# A nanobody interface on a Seunavirus DUF7736 protein

A tryptophan sits on a loop just ahead of a short helical stretch, offering a broad aromatic face to any partner that approaches. It is the landmark of the site examined here, on a DUF7736 domain-containing protein from Seunavirus, of which the sequence below may be a single domain. The binder is a nanobody (VHH) of 121 residues. All structures are computed, and each effect rests on how a structure prediction model scores the interface, not on measurement.

Target: MSKRLTKEQAIIITGYTGYTACEFGLFHEDVEKRLGRPVWTHEFGNEQFSEQLRDLYRVDYLAICYNPEEAE

Starting design: QVQLQESGGGLVQAGGSLRLSCTYSGQVDDDYDFGWFRQAPGKERETVATIMLRYGRTQYADAVKGRFTISRDNAKDTVYLEMNSLKPEDTAVYYCASWTFDRVYNVKFNWGQGTQVTVSS

The predicted pose of the binder on its target:
Amino acid sequence: MSKRLTKEQAIIITGYTGYTACEFGLFHEDVEKRLGRPVWTHEFGNEQFSEQLRDLYRVDYLAICYNPEEAE
Amino acid sequence: QVQLQESGGGLVQAGGSLRLSCTYSGQVDDDYDFGWFRQAPGKERETVATIMLRYGRTQYADAVKGRFTISRDNAKDTVYLEMNSLKPEDTAVYYCASWTFDRVYNVKFNWGQGTQVTVSS
Repeated sequence: MSKRLTKEQAIIITGYTGYTACEFGLFHEDVEKRLGRPVWTHEFGNEQFSEQLRDLYRVDYLAICYNPEEAE
Repeated sequence: QVQLQESGGGLVQAGGSLRLSCTYSGQVDDDYDFGWFRQAPGKERETVATIMLRYGRTQYADAVKGRFTISRDNAKDTVYLEMNSLKPEDTAVYYCASWTFDRVYNVKFNWGQGTQVTVSS
């Protein structure tokens, strides 16, 4: 059986890497939630804004990365 | 390639109404977003209203909320901006734009030529 990313993982991967892992609308909604404001969708093409978002998702991205110290 | 043509601009008295039209042609699918932008002399271009075609979601600048409405007519390949209760501060060149994404952080714009809106006091 195939294993799929969870919704949260897909959003985090999209936000940190820029590669789409979920529907854009789902990602856009999460960005607005995290920033606490509405976001124009064309803002994602602004370099300073996209750098801000990558930083915003970085901690969560690292938290879902494989960590051999936590494996049996 | 997407091409955009605006119409409906003009001179109107304060408190009046106008409807701007943006007719689009070319290969447009539900992954395109549309918006109206405006630029007054000596000022930077600002976003007025946007519509996400896939979801139908609209967003507005605070300065126009409750007065302006963005909408789409799929049958006519047209996006509208209905402007009510116009103020002299709304005077600007209004641009229609569309954009789509290559990746979420790579946005490709198409712009219209603009249409002048002048609101007299």

Residues are numbered sequentially along each chain, without an antibody numbering scheme. The tryptophan is target W40, and it is followed by T41 and H42. In the starting model, the binder's framework and CDR loops gather around this segment. CDR2 also reaches the target helix bearing F24, G25 and E32, while the tip of CDR3 lies among target G15, G18, F27 and F44. Each mutant is made from the best design so far, called the reference, and is compared with it.

## Contacts around target H42, W40 and G15

The mutation F109T replaces a CDR3 phenylalanine that rests against target H42. The mutant is predicted to bind far worse than the starting design. The model cannot place it with confidence, so its new contacts are unknown. A short, branched threonine probably cannot reach and cover the histidine ring as phenylalanine does.

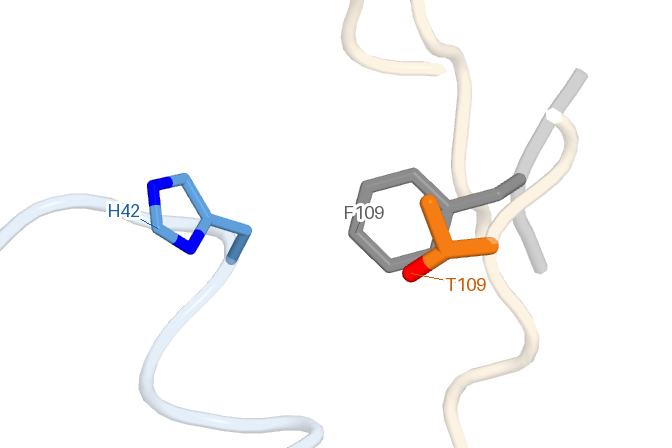
F109T beside target H42, with the old side chain in gray, the new one in orange and target residues in blue. Only one of the repeated predictions is pictured each time, with dashes for its possible hydrogen bonds; the description keeps to bonds found in a majority of the models.

Y105Q alters the tip of CDR3. The binder's tyrosine forms a hydrogen bond with the backbone of target G15 and lies against target G15, G18, F27, F44, S50, L53 and R54. By the score, the mutant is greatly inferior, and no reliable pose emerges. Glutamine can form hydrogen bonds, but it presumably lacks the rigid shape and reach needed to fill this pocket and meet the backbone together.

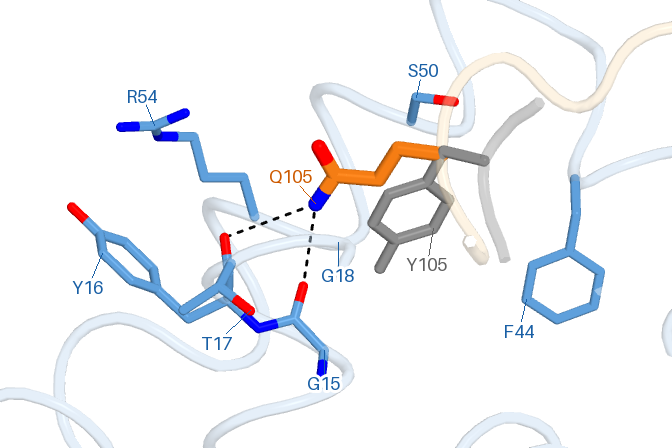
Y105Q among target G15, G18, F44, S50 and R54.

In CDR2, Q59 forms a hydrogen bond with the backbone of target V39 and leans on target W40. The mutation Q59T shortens this side chain while keeping it polar. Predicted binding is much worse, and the position of the binder becomes uncertain. A plausible reading is that threonine holds its polar group too close to its own main chain to reach V39.

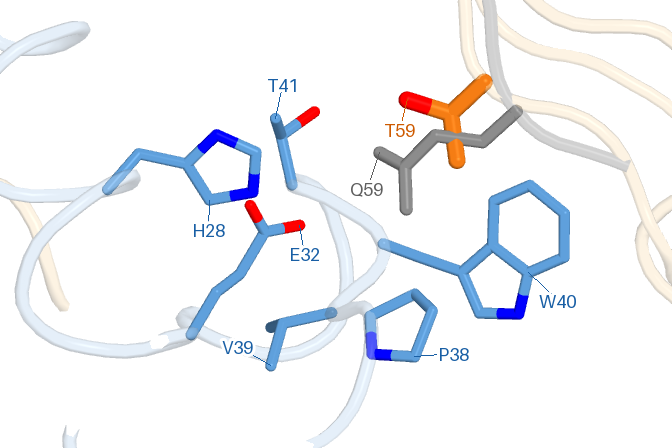
Q59T near target P38, V39, W40 and T41.

W99Y exchanges one aromatic residue for another in CDR3, where the tryptophan forms a hydrogen bond with target T41 and contacts target H42. This mutant is inferior by the score, and its pose is too uncertain to interpret. Tyrosine has a smaller ring and a differently placed donor, so it may be unable to serve both target residues at once.

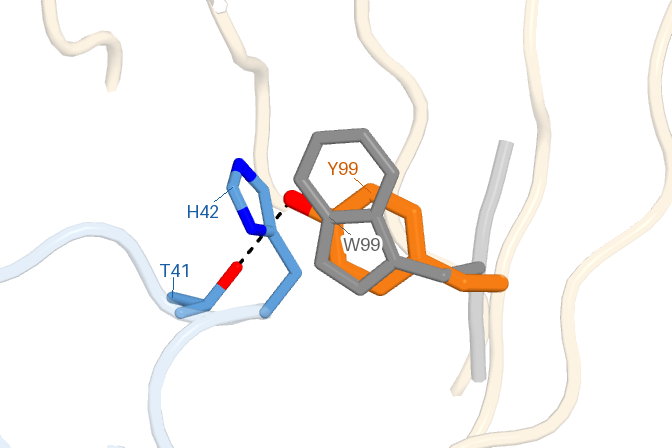
W99Y next to target T41 and H42.

Y105F removes only the hydroxyl from the binder tyrosine that occupies the pocket and bonds to the backbone of target G15. The result is a far worse prediction of binding, again without a dependable pose. Since the ring is retained, the hydroxyl appears to matter in its own right. Together with Y105Q, this suggests that the pocket requires both a ring and a polar group at its far end. The starting design remains the reference.

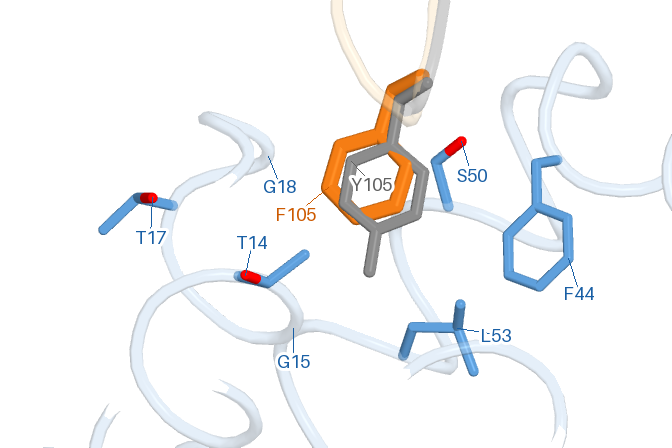
Y105F with target T14, G15, G18, F44, S50 and L53.

## The rim at target E23 and the surface around T41

Binder R54, in CDR2, has no persistent contact with the target, and R54K keeps its positive charge on a slimmer side chain. The mutant is superior by the score and becomes the reference. The new lysine forms a salt bridge with target E23. Its compact charged end may suit the local geometry better than the flat guanidinium group of arginine, although a salt bridge at the rim of an interface is often easily broken.

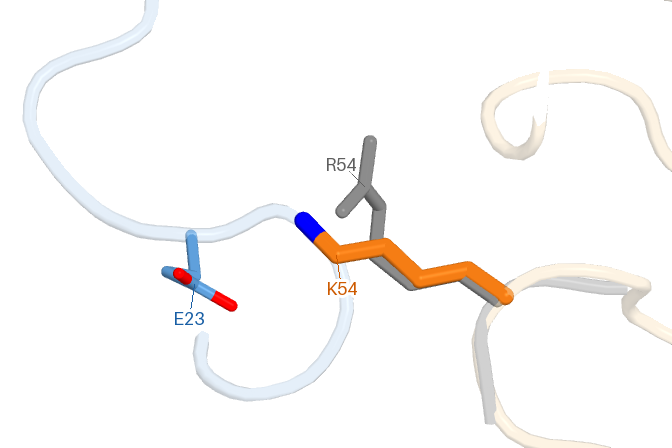
R54K and target E23.

D33P changes the CDR1 aspartate that forms a hydrogen bond with target T41. It is predicted to bind worse than the reference. The proline only grazes T41, and binder F101 loses its contact with target F44. The likely cost is the missing hydrogen bond, which a proline side chain cannot make, though its constraint on the loop backbone may also contribute.

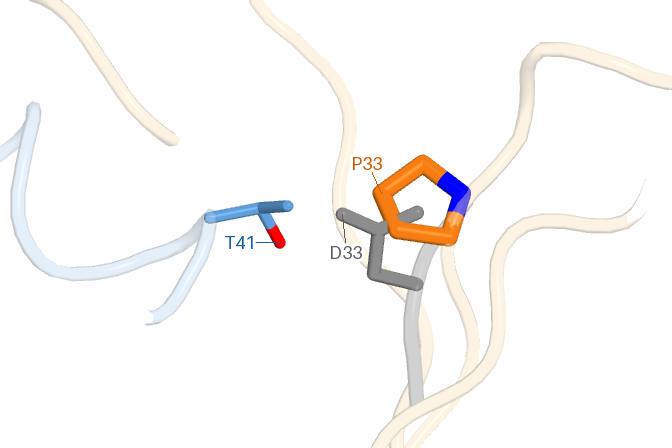
D33P beside target T41.

Binder F101, in CDR3, lies against target F24, T41 and F44. F101I substitutes an aliphatic side chain that is also hydrophobic. The score rates this mutant as far inferior, and the model settles on no clear pose. Hydrophobicity alone seems insufficient here, perhaps because a branched side chain cannot occupy the space of a flat ring.

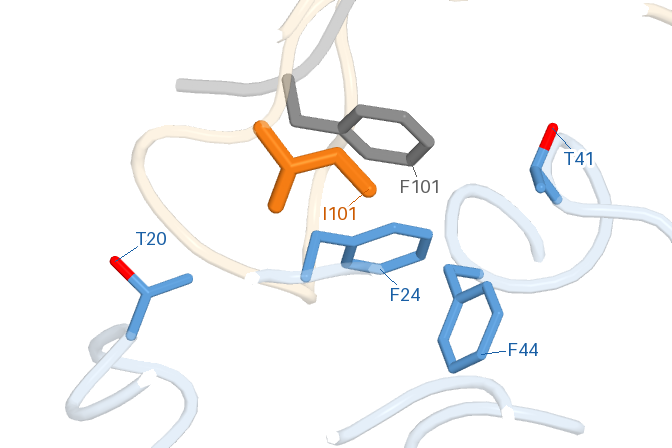
F101I among target T20, F24, T41 and F44.

F101H puts a smaller, polar ring in place of the same phenylalanine, against target F24, T41 and F44. This mutant is predicted to bind far better, and it takes over as the reference, carrying R54K with it. The histidine keeps the contacts with F24 and T41 but no longer touches F44, while binder V107 gains contact with target H42. These changes do not fully explain so large a gain. Taken with F101I, the result suggests that the position favors a planar ring, and that a compact one with polar atoms suits the neighborhood of T41.

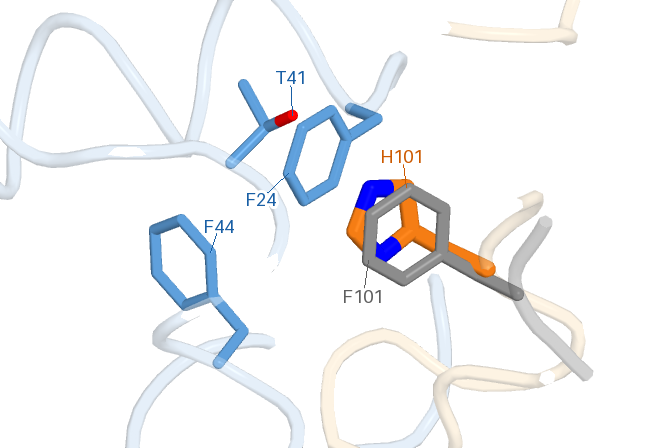
F101H with target F24, T41 and F44.

## CDR2 along the target helix from F24 to E32

M52Q makes a CDR2 side chain polar with little change in length. In the reference, the methionine touches target F24 and T41. The score is essentially unchanged, and the mutation is not kept. Glutamine retains T41, gives up F24 and forms a hydrogen bond with target H28. The new polar contact may roughly compensate for the lost nonpolar one.

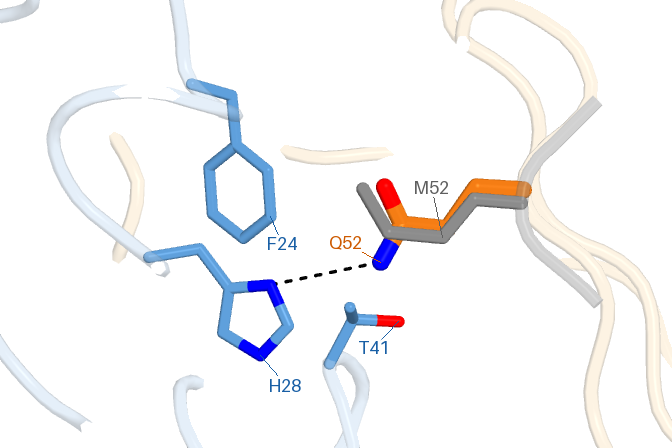
M52Q near target F24, H28 and T41.

Binder R57 forms a salt bridge with target E32, and R57N replaces it with a shorter, neutral residue. Predicted binding is worse. The asparagine makes no lasting contact with the target, although binder Q59 now forms a hydrogen bond with E32. That neutral bond apparently does not make up for the charge pair, which arginine has both the length and the charge to supply.

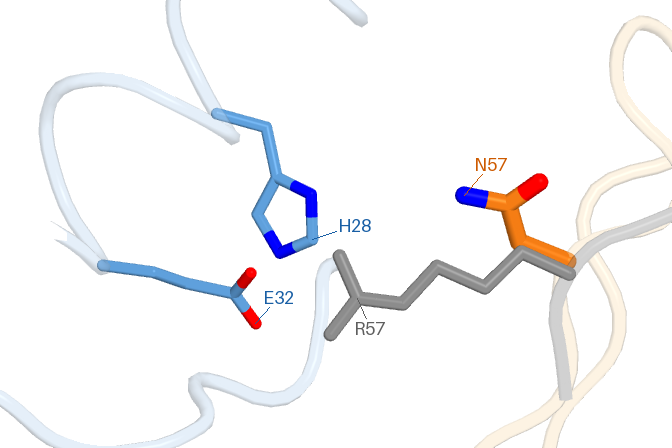
R57N facing target H28 and E32.

In the current reference, binder Y55 lies over target G25 and forms a hydrogen bond with target E23. Y55T removes its ring but leaves a hydroxyl. The mutant is predicted to bind about as well as the reference, which stays in place. Threonine has no stable contact with the target, so the tyrosine's interactions seem to contribute little. A contact visible in a model need not be one on which the interface depends.

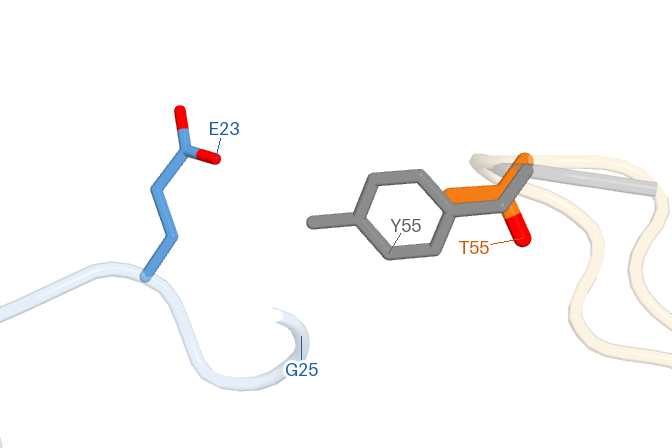
Y55T beside target E23 and G25.

M52Y introduces a bulky aromatic residue where the binder's methionine meets target F24 and T41. It is neither superior nor inferior by the score, and methionine is retained. The tyrosine rests on target H28 and T41 and bonds to the backbone of T41. Elsewhere, binder T47 loses its packing against target H42, and binder K54 loses its salt bridge with target E23. Gains and losses may cancel, and with M52Q this marks position 52 as tolerant of quite different side chains.

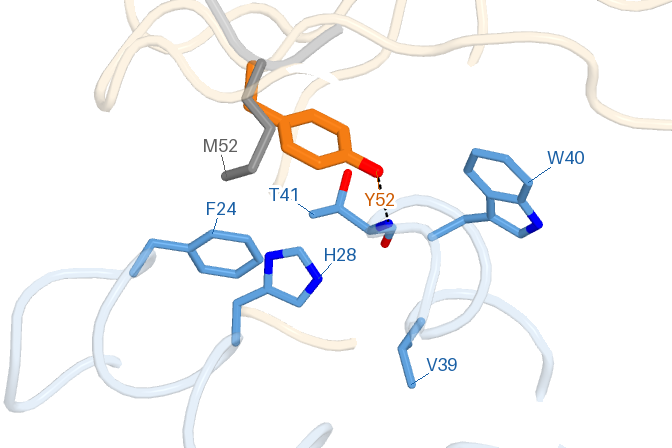
M52Y among target F24, H28, V39, W40 and T41.

## The tip of CDR3 and the face of target W40

Binder V104 nestles against target T14, G18, F24 and F27, and its backbone forms a hydrogen bond with that of G18. V104L enlarges the side chain by one carbon and moves its branch point. The mutant is predicted to bind much worse. Leucine keeps the valine's contacts and adds target F44, and binder R57 gains a hydrogen bond with target H28. However, binder R103 loses both its hydrogen bond and its packing with target Y19, and binder Y105 loses contact with target F27. The larger residue probably displaces its neighbors in a space that already fits valine closely.

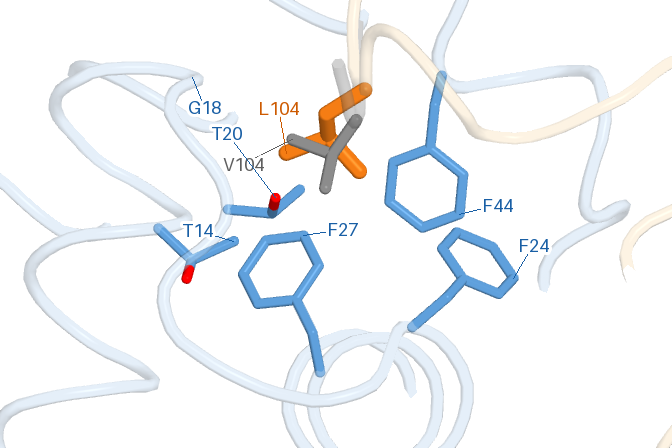
V104L with target T14, G18, F24, F27 and F44.

Q59W places a large aromatic ring where the binder's glutamine touches target W40 and bonds to the backbone of target V39. The score finds it far inferior. The tryptophan contacts target W40 and H42, but the bond to V39 disappears and the surrounding interface rearranges. Binder D33, T50 and R57 gain packing against target T41, H42 and W40, respectively. Meanwhile, framework residue F37 leaves H42, and framework residue T47 loses both its contact with W40 and its hydrogen bond with H42. The bulk seems to push the binder off its original seat. With Q59T, this points to a need for a slender polar side chain long enough to reach the V39 backbone.

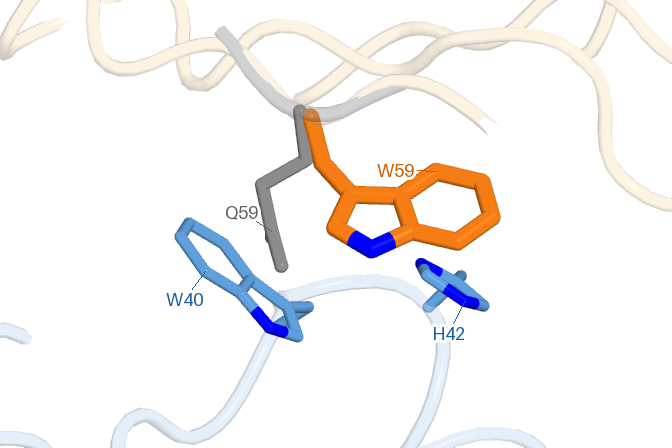
Q59W near target W40 and H42, with the old binder laid onto the new pose.

R103G removes the side chain of a CDR3 arginine that lies against target Y19 and forms a hydrogen bond with it. The mutant is predicted to bind better, and it is adopted as the reference, with K54 and H101 retained. Glycine only brushes target G18 and T20. The salt bridge from binder K54 to target E23 is lost, as is a contact between binder V107 and target F44. The contacts therefore do not explain the gain. One possibility is that the backbone freedom of glycine lets the adjacent V104 and Y105 settle with less strain.

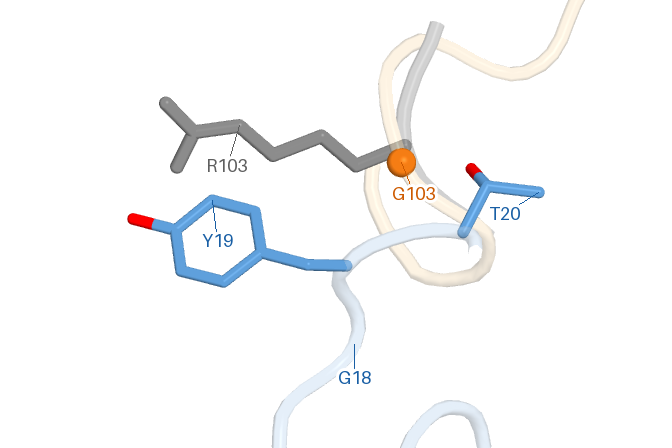
R103G beside target G18, Y19 and T20.

Y105L puts an aliphatic residue in place of the binder tyrosine that bonds to the backbone of target G15 and reaches target S50, L53 and R54. By the score it is markedly inferior to the reference. The leucine lies against target T14, G18, T20, F24, F27 and F44, and takes over the backbone hydrogen bond with G18, while binder V104 loses that bond and its contacts with T14 and G18. Binder G103 gains a backbone bond with target T20, binder K54 regains target E23, and binder R57 bonds to target H28. The loop appears to have slipped by one residue, putting leucine in the valine's place and vacating much of the tyrosine's pocket. As with glutamine and phenylalanine, the likely deficit is the absence of a ring tipped with a hydroxyl.

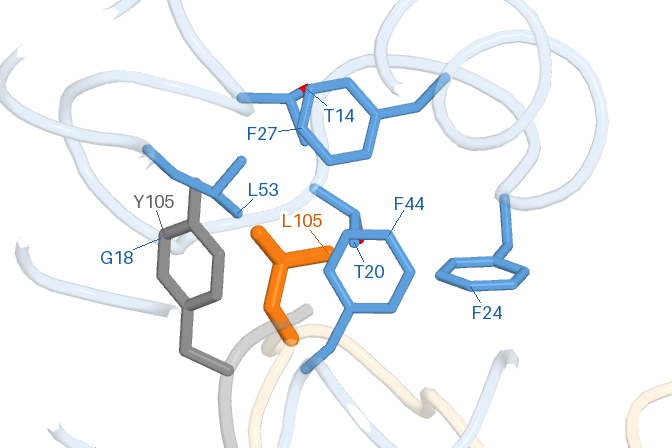
Y105L among target T14, G18, T20, F24, F27, F44 and L53.

## What the target asks of a binder

The best design overall combines R54K, F101H and R103G. It is predicted to bind far better than the starting design, and its interface is modelled with confidence.

Final design: QVQLQESGGGLVQAGGSLRLSCTYSGQVDDDYDFGWFRQAPGKERETVATIMLKYGRTQYADAVKGRFTISRDNAKDTVYLEMNSLKPEDTAVYYCASWTHDGVYNVKFNWGQGTQVTVSS

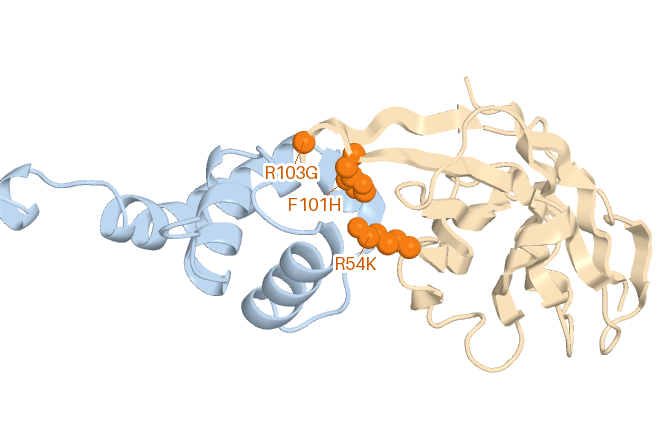
The final complex, with the target in pale blue, the binder in pale orange and the side chains that differ from the start as orange spheres.

In this model, binder H101 also forms a hydrogen bond with the backbone of target T41, which may help explain the preference for histidine. Binder K54 has no persistent target contact, so its salt bridge with E23 is an uncertain basis for its benefit.

The predictions favor an interface carried by two regions. At the tip of CDR3, they favor tyrosine at binder position 105 for the pocket by target G15, valine at 104 against target G18, F24 and F27, and glycine over arginine at 103. Around target V39 to H42, they favor glutamine at binder position 59 for the V39 backbone, aspartate at 33 and histidine at 101 for T41, tryptophan at 99 for both T41 and H42, and phenylalanine at 109 against H42. Outside these regions, arginine at 57 is favored opposite target E32 and lysine is preferred to arginine at 54, while positions 52 and 55 tolerate the substitutions tried.

The predictions argue against extra bulk at binder positions 59 and 104, short side chains at 57, 59 and 109, proline at 33, and any loss of the ring at 101 or the hydroxyl at 105. On this target, they reward a close fit and well-placed polar groups more consistently than added contact.